Client: The target is a peptidase from Bacillaceae, and the sequence may cover only one domain of it. The binder is a minibinder of 72 residues.
Target sequence: MVTLNELKSKQYDMIYSLGYNCFPGIYMKKYFLRKQAGVIDWCISISLSHVNQLLKNRCKDLFVYEHLTYISSFGDGSTLRLRDKVYQIDSAHDFPSSINTENNWLSYNEVKEKYERRTERFLTSMETSSCILFIRMGGTYEEAKELEHILKGMVKNDFYILLLTNSEKELLSAANWDLPYTCVLHAPIFSMDVLRDDKVWEELLSGLVIK
Starting design: MDEKLRRFFEFMLPPLDDDDFGLFAKSLAALLKSEGATDEQIERMIAIAREAFESPGTDFSEYLERVERELR

A model of the two together, with the target as the first chain:
Amino acid sequence: MVTLNELKSKQYDMIYSLGYNCFPGIYMKKYFLRKQAGVIDWCISISLSHVNQLLKNRCKDLFVYEHLTYISSFGDGSTLRLRDKVYQIDSAHDFPSSINTENNWLSYNEVKEKYERRTERFLTSMETSSCILFIRMGGTYEEAKELEHILKGMVKNDFYILLLTNSEKELLSAANWDLPYTCVLHAPIFSMDVLRDDKVWEELLSGLVIK
Amino acid sequence: MDEKLRRFFEFMLPPLDDDDFGLFAKSLAALLKSEGATDEQIERMIAIAREAFESPGTDFSEYLERVERELR
Repeated sequence: MVTLNELKSKQYDMIYSLGYNCFPGIYMKKYFLRKQAGVIDWCISISLSHVNQLLKNRCKDLFVYEHLTYISSFGDGSTLRLRDKVYQIDSAHDFPSSINTENNWLSYNEVKEKYERRTERFLTSMETSSCILFIRMGGTYEEAKELEHILKGMVKNDFYILLLTNSEKELLSAANWDLPYTCVLHAPIFSMDVLRDDKVWEELLSGLVIK
Repeated sequence: MDEKLRRFFEFMLPPLDDDDFGLFAKSLAALLKSEGATDEQIERMIAIAREAFESPGTDFSEYLERVERELR
């Protein structure tokens, strides 16, 4: 079992968000912990099992045209929310409504090229980094165990996981999950009031060291 | 500033990454054009946005105030 203090005792080459939404990426930027974009930082990825499927496939074919379907507007009409039906992961910040419509995604080629560049960069980092931290909101014990197994086959050197598992009553209390690479904390991960509370992210992120 | 433009900046600036500015600039240009901005105004607004993107300590609210002044 890995504690939050143990995570903060390491030095990381890279820290990546694995979702489930944009908040980890936003706050990692605020704390100067984000050297480069990961693959799904600005996506909605509710199910950790689908993120595991994505990682197992080395992110192959994420957001290919044939997989995409329009779900709704997002951000009070600022962007389109599109879903990859194979991975069940939504793009939420890639298709501005000013140039894309439900029936015509003018930005598609540029967006797909962006995700291909981010994928290549991410996979290179898996092989070259000495120590990586992954931050994820959402997941069961079995999904976290599977994530560790996938990352052991993918990451050349050291990695750790900070996982927030959903709890309506507990905030940042340790879960007793016996996982060798994962620090698991309870948090109300679907409460926007909690996720927008700077004090929550201060407790999580303050003192993390990136090289 | 128009509510559409404000919403666009509020949702598009925080997630803007090192390789996203091209799409952001196109999106901003299209929005500004739909609101009646001239090509010259659009160029100036894109230049302001690039400056904010390249200055990581810049407060988001300060950027919005500059944008509103340029549209006057």
Where does the binder sit?

Consultant: Its first two helices and the loop between them cover the site. On the target, Phe74, Ser78 and Thr79 lie on strands, beside loop residues Gly75, Asp76, His93, Pro96 and Ser98. Trp42 and Lys29 are near the binder's loop. A basic patch of Arg34, Lys114, Arg117, Arg118 and Arg121 faces the binder's acids Asp17, Asp19 and Asp20, while the target's Glu110 pairs with the binder's Lys26. Structures and binding outcomes alike are computed from modelled complexes, not measured.

Client: The first design combines phenylalanine 11 to aspartate, proline 15 to alanine and lysine 33 to arginine. How does it compare with the start?

Consultant: It is predicted to bind worse, so the start remains the incumbent. In helix 1, Phe11 packs on the target's Gly75 and Ser78, and its backbone hydrogen-bonds to His93. Pro15, in the loop, packs on Trp42 and His93, and Lys33 in helix 2 has no steady contact. The model gives no trustworthy placement for the new side chains. A charged aspartate probably suits Phe11's packing role poorly, but the three substitutions are not separated.

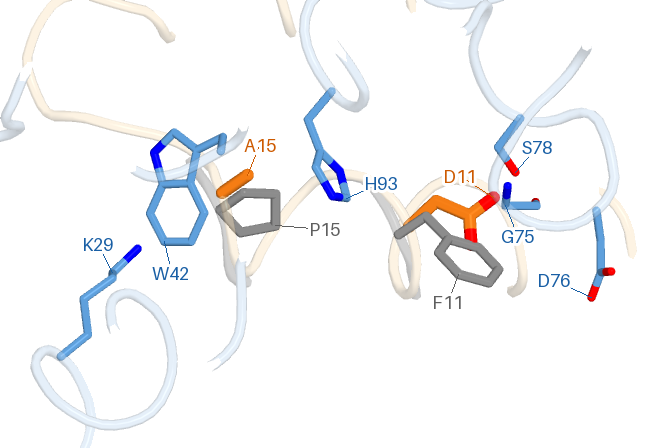
Phenylalanine 11 to aspartate and proline 15 to alanine, laid onto the earlier design's pose, with old side chains gray, new ones orange and target residues including Trp42, Ser78 and His93 blue. Here and below, any dashes link polar atoms that lie close in one sampled model; the discussion ignores those that don't recur across predictions.

Client: What about leucine 16 to threonine, serine 27 to glycine and serine 55 to alanine together?

Consultant: This design is predicted to bind better and becomes the incumbent. Residue 16, in the loop, keeps its backbone hydrogen bond to the target's Lys29. At 27, in helix 2, glycine gives up serine's packing on Pro96 but keeps the backbone bond to Ser98. Residue 55 touches nothing steadily before or after. Met12 also gains packing on His93, which may contribute, though no single substitution can be credited.

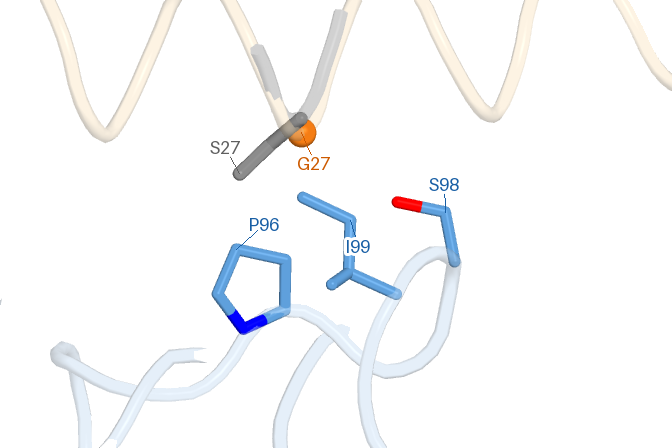
Serine 27 to glycine, near the target's Pro96, Ser98 and Ile99.

Client: Next, aspartate 19 to tryptophan, alone. Does the loop accept a large aromatic there?

Consultant: It is predicted to bind far worse, and the incumbent stays. Asp19 forms a salt bridge with the target's Arg118, and tryptophan has no confidently modelled contacts to replace it. The likely reason is charge: neutral tryptophan cannot form that salt bridge in a strongly basic patch.

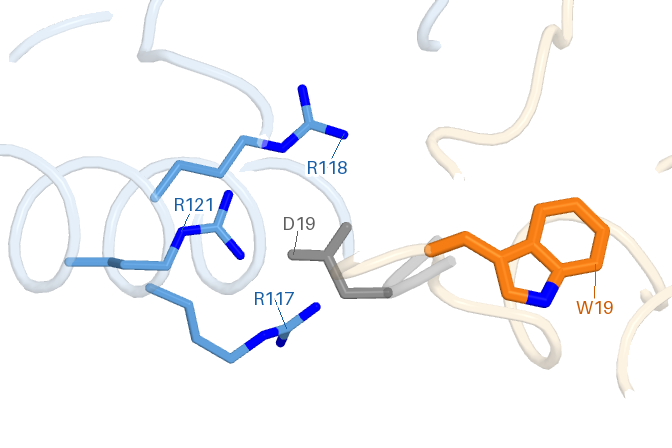
Aspartate 19 to tryptophan, near the target's Arg117, Arg118 and Arg121.

Client: And phenylalanine 8 to glutamate, also alone?

Consultant: The substitution is expected to hurt badly, so the incumbent is unchanged. Phe8, in helix 1, makes only marginal contact with the target's Ser78 and Pro96, and glutamate's position there is not modelled with confidence. Replacing a greasy side chain with a charged one plausibly costs more than those light contacts suggest.

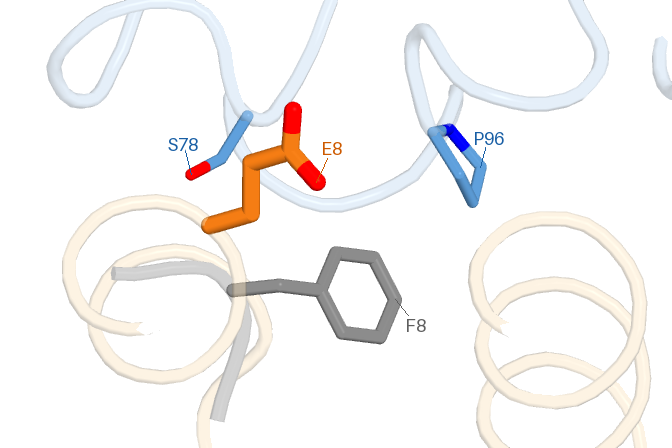
Phenylalanine 8 to glutamate, laid onto the earlier design's pose, near the target's Ser78 and Pro96.

Client: Proline 15 to alanine comes back, this time by itself. What happens?

Consultant: By itself it is predicted to bind far better, and it becomes the incumbent. Alanine keeps the same partners as proline: packing on the target's Trp42 and His93, and a backbone hydrogen bond to Trp42. Elsewhere, Arg7 exchanges its salt bridge with Asp76 for a side-chain hydrogen bond to that residue's backbone, and Asp17 loses packing on Trp42 and Arg118. These contacts do not explain so large a gain. The result does shift suspicion for the first design toward its other two substitutions, although the background differs.

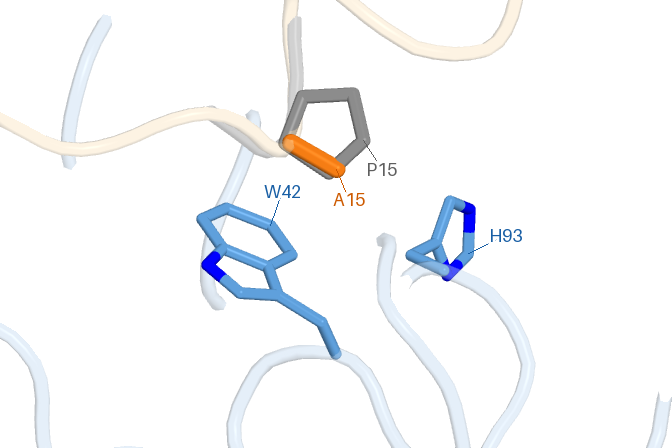
Proline 15 to alanine, near the target's Trp42 and His93.

Client: Then phenylalanine 11 to glutamate, methionine 12 to arginine and lysine 26 to alanine, as a set?

Consultant: The set is predicted to bind far worse; the incumbent holds. Phe11 now packs on the target's Phe74, Gly75, Ser78, Thr79 and His93, with Met12 beside it on Thr79 and His93. Lys26, in helix 2, pairs with Glu110. None of the replacements is placed reliably. Putting two charges into a largely nonpolar contact while removing a salt bridge is a reasonable explanation, but the shares are unknown.

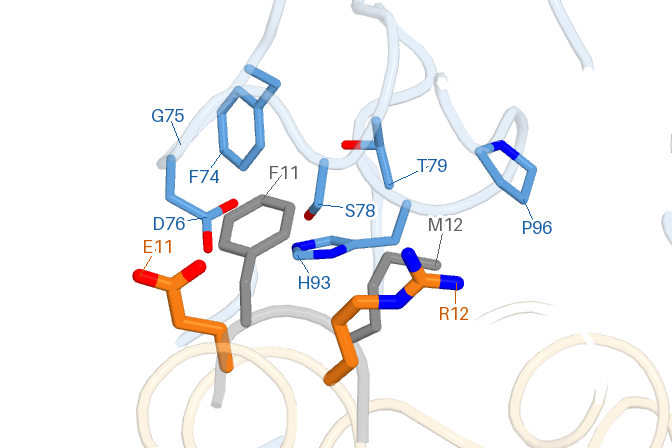
Phenylalanine 11 to glutamate and methionine 12 to arginine, near the target's Phe74, Ser78, Thr79 and His93.

Client: A milder swap at 11 follows: phenylalanine 11 to leucine, with arginine 7 to glutamine and lysine 26 to tyrosine. Does that fare differently?

Consultant: No, this one is also predicted to bind far worse, and the incumbent stands. Leu11 keeps most of the packing, losing Gly75, and its backbone bonds to His93. Gln7 only grazes the area around Asp76, where Arg7 had packed and hydrogen-bonded. Tyr26 packs on Ile99 but loses the salt bridge with Glu110. Asp17 gains a salt bridge with Arg121, while Asp19 loses its own with Arg118. The loss of two positive charges facing target acids may matter, but the set does not isolate it.

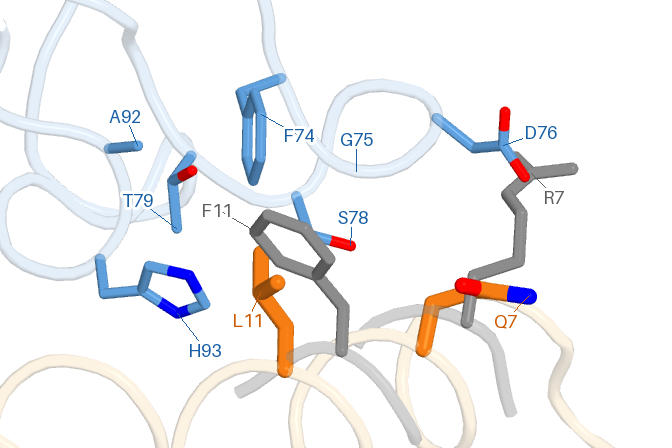
Phenylalanine 11 to leucine and arginine 7 to glutamine, near the target's Phe74, Asp76, Ser78 and His93.

Client: Aspartate 20 to valine with alanine 30 to tryptophan?

Consultant: The pair is expected to hurt severely, leaving the incumbent in place. Asp20, in the loop, forms salt bridges with the target's Lys114 and Arg118, despite sitting near the like-charged Asp94. Ala30, in helix 2, packs on Ser98. Neither new side chain has a dependable position. Valine cannot replace the lost charge, and tryptophan may be too bulky at 30; which matters more is open.

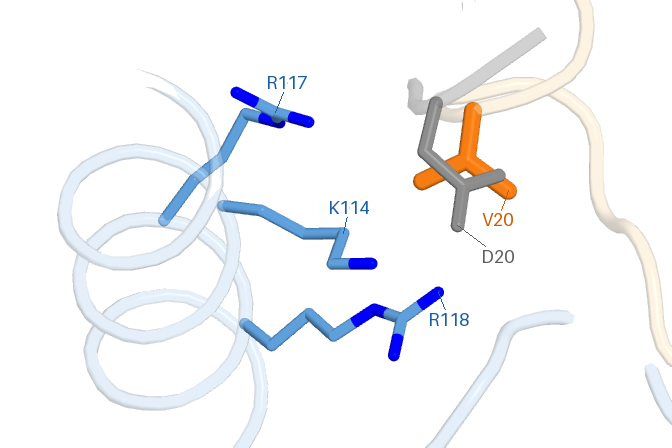
Aspartate 20 to valine, near the target's Lys114, Arg117 and Arg118.

Client: Leucine 5 to isoleucine and valine 67 to isoleucine look conservative. Do they register at all?

Consultant: They do: the design is predicted to bind better and becomes the incumbent. Residue 5 is in helix 1 and residue 67 in helix 4, and neither touches the target steadily before or after. The interface contacts therefore do not explain the gain, and the two substitutions cannot be told apart.

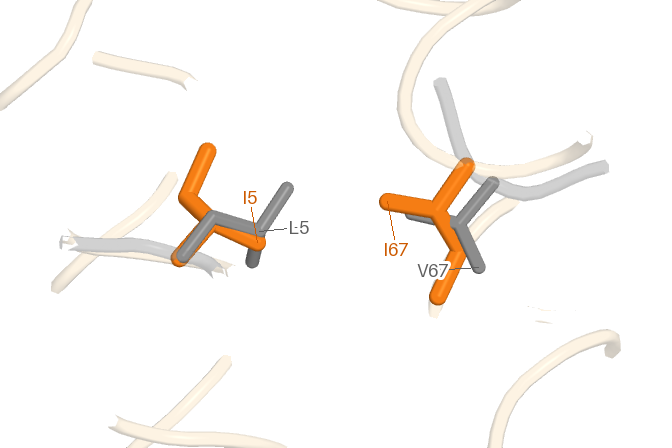
Leucine 5 to isoleucine and valine 67 to isoleucine, with no target residue close enough to be drawn.

Client: What of arginine 6 to glutamate, methionine 12 to glutamine and proline 14 to isoleucine?

Consultant: That combination is predicted to bind far worse than the incumbent, which stays. Arg6 has no steady contact, and neither does its replacement. Gln12 gains a hydrogen bond to the target's Ser78 and keeps Thr79, but loses His93. Ile14, in the loop, keeps the backbone bond to Lys29 and adds packing on Ile26 and Lys29. Meanwhile Phe8 loses Ser78 and Phe11 loses Thr79. Weaker nonpolar packing could be the cost, though the substitutions are not separated.

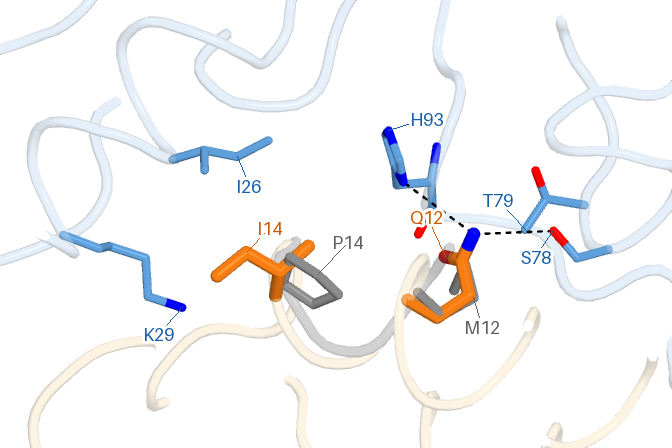
Proline 14 to isoleucine and methionine 12 to glutamine, near the target's Ile26, Lys29, Thr79 and His93.

Client: Methionine 12 to glutamine again, now with leucine 28 to phenylalanine and proline 56 to glutamine?

Consultant: Again the prediction is far worse, and the incumbent remains. Gln12 packs on the target's Thr79 and hydrogen-bonds to His93, while residues 28 and 56 make no steady contact in either form. Phe8 loses Ser78 and Pro96, and Phe11 loses Thr79. One new polar contact may not repay that lost packing, but the blame is shared among three substitutions.

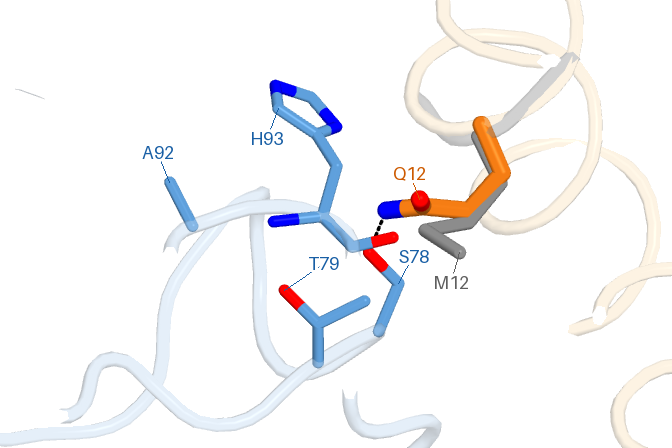
Methionine 12 to glutamine, near the target's Ser78, Thr79 and His93.

Client: And methionine 12 to glutamine, proline 14 to isoleucine and proline 56 to glutamine together?

Consultant: This too is predicted to bind far worse; the incumbent is unchanged. The incumbent's Met12 packing on Thr79 and His93, and Pro14's backbone bond to Lys29, have no confidently modelled counterparts. Without a reliable pose, the contacts cannot say which substitution does the damage.

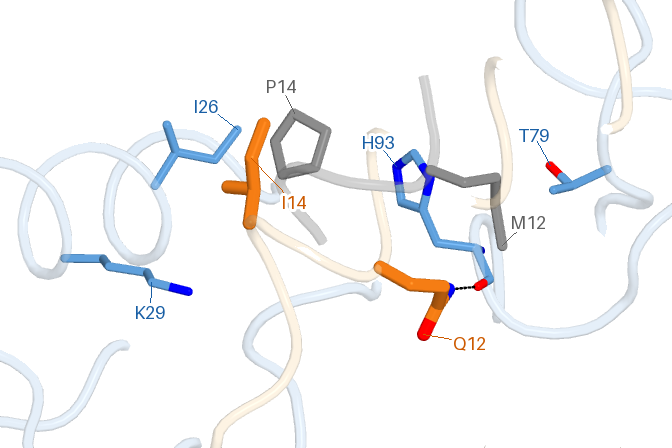
Proline 14 to isoleucine and methionine 12 to glutamine, near the target's Ile26, Lys29, Thr79 and His93.

Client: Arginine 7 to lysine keeps its charge, but aspartate 19 to glutamine and aspartate 20 to phenylalanine do not. How does that trio do?

Consultant: It is predicted to bind far worse, so the incumbent stays. Arg7 holds the target's Asp76, Asp19 pairs with Arg118, and Asp20 pairs with Lys114 and Arg118. The replacements have no trustworthy placement. Removing two negative charges opposite a basic patch is the likeliest problem, though lysine 7 is not cleared.

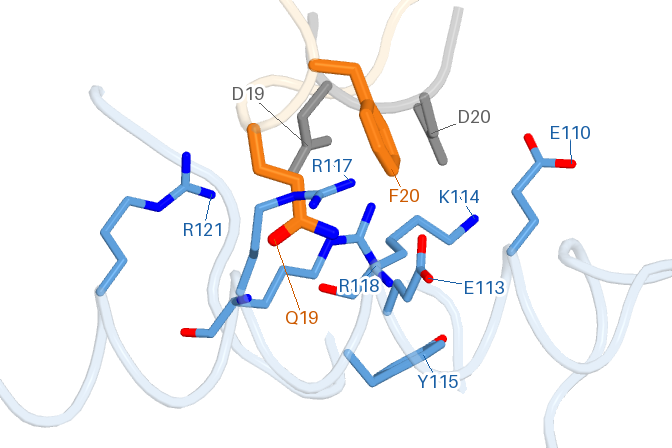
Aspartate 19 to glutamine and aspartate 20 to phenylalanine, near the target's Lys114, Arg117 and Arg118.

Client: Methionine 12 to glutamine with only proline 14 to isoleucine?

Consultant: The pair is expected to hurt strongly, and the incumbent holds. Gln12 keeps packing on the target's Thr79 and His93 and adds a hydrogen bond to His93. Ile14 packs on Ile26 but loses the backbone bond to Lys29, and Phe11 loses Phe74 and Thr79. Those losses may outweigh the gains, including a salt bridge between Arg7 and Asp76.

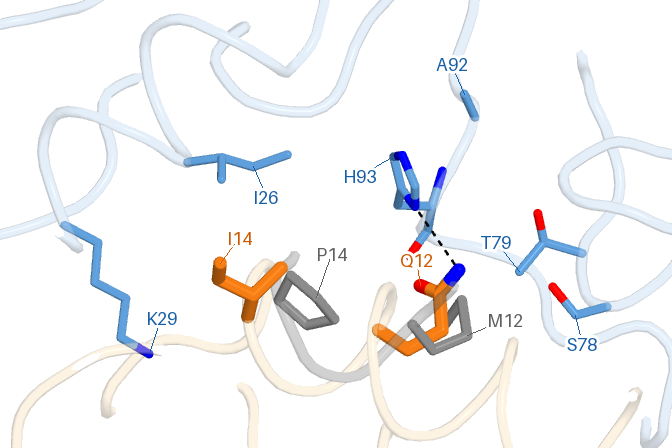
Methionine 12 to glutamine and proline 14 to isoleucine, near the target's Ile26, Lys29, Thr79 and His93.

Client: Arginine 7 to glutamine, aspartate 17 to arginine and leucine 23 to phenylalanine?

Consultant: They are predicted to bind far worse together; the incumbent stays. Phe23, in helix 2, packs on more of the target than Leu23 does, reaching Asp94, Pro96, Ser107 and Val111 as well as Glu110. But Arg17 loses Asp17's salt bridges with Arg34 and Arg118 and its hydrogen bond with Trp42, and Gln7 barely reaches Asp76. Placing a positive charge against the basic patch is a plausible culprit, not an isolated one.

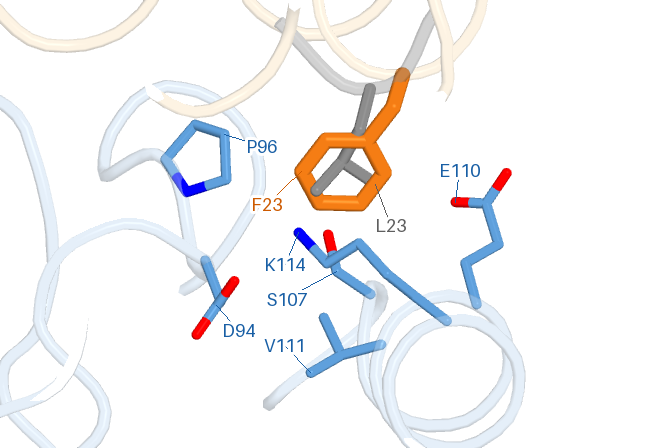
Leucine 23 to phenylalanine, near the target's Asp94, Pro96, Glu110 and Val111.

Client: Methionine 12 to glutamine with just proline 56 to glutamine?

Consultant: This is predicted to bind worse, though not drastically so, and the incumbent remains. Gln12 keeps both packing partners and adds hydrogen bonds to the target's Ser78 and His93; Gln56 only brushes Phe32. Phe11, however, loses Phe74, Thr79 and His93, which may explain the drop.

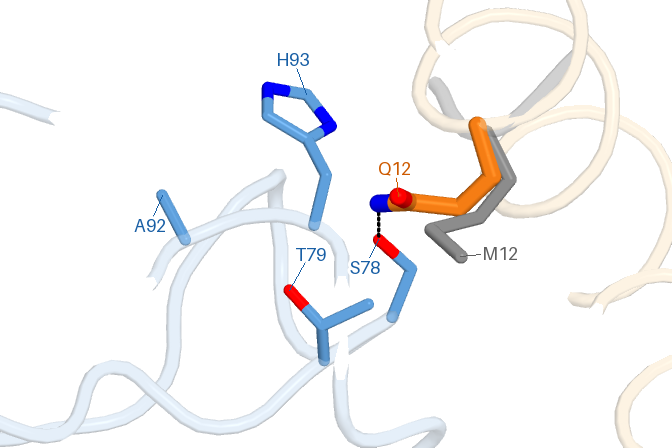
Methionine 12 to glutamine, near the target's Ser78, Thr79 and His93.

Client: And proline 14 to isoleucine on its own?

Consultant: Alone, it is predicted to bind far worse, and the incumbent stands. Pro14's backbone bond to the target's Lys29 has no reliably modelled replacement. Since the backbone makes that contact, the side chain's role is unclear, and the contacts do not fully explain the size of the loss.

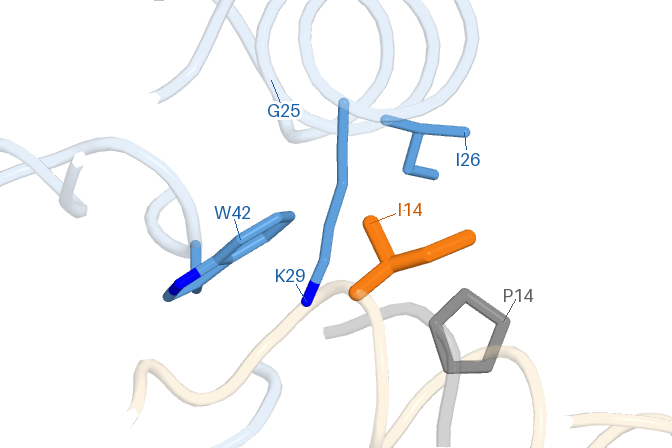
Proline 14 to isoleucine, near the target's Ile26, Lys29 and Trp42.

Client: Which design is the overall best, then?

Consultant: The one carrying leucine 5 to isoleucine, proline 15 to alanine, leucine 16 to threonine, serine 27 to glycine, serine 55 to alanine and valine 67 to isoleucine. It is predicted to bind far better than the start.
Best design: MDEKIRRFFEFMLPATDDDDFGLFAKGLAALLKSEGATDEQIERMIAIAREAFEAPGTDFSEYLERIERELR

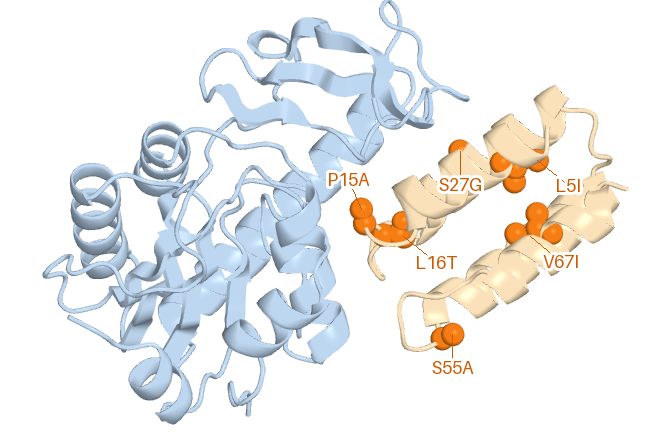
The whole complex, with the target pale blue, the binder pale orange and the side chains that differ from the start shown as orange spheres.

Client: What does this target want from a binder?

Consultant: The predictions favor a nonpolar face on helix 1. Phe8 should stay greasy, since glutamate alone is costly there. Phe11 and Met12 pack around the target's Thr79 and His93; every design that replaces either is predicted to be worse, but always with other substitutions present, so their individual weight is uncertain.

In the loop, the predictions favor proline at 14 and small alanine at 15, both supported by single substitutions. They also favor acids at 17, 19 and 20 to meet the target's basic patch. Only the tryptophan at 19 is tested alone; the evidence at 17 and 20 comes from combinations.

Arg7 near Asp76 and Lys26 opposite Glu110 appear worth keeping, with the same caution. Glycine at 27 and threonine at 16 belong to a favorable set, with no separate credit. What to avoid is charge in the nonpolar face, loss of acids opposite the arginines, and the assumption that an added contact means stronger predicted binding: phenylalanine 23 and glutamine 12 both gain contacts in designs that fare worse.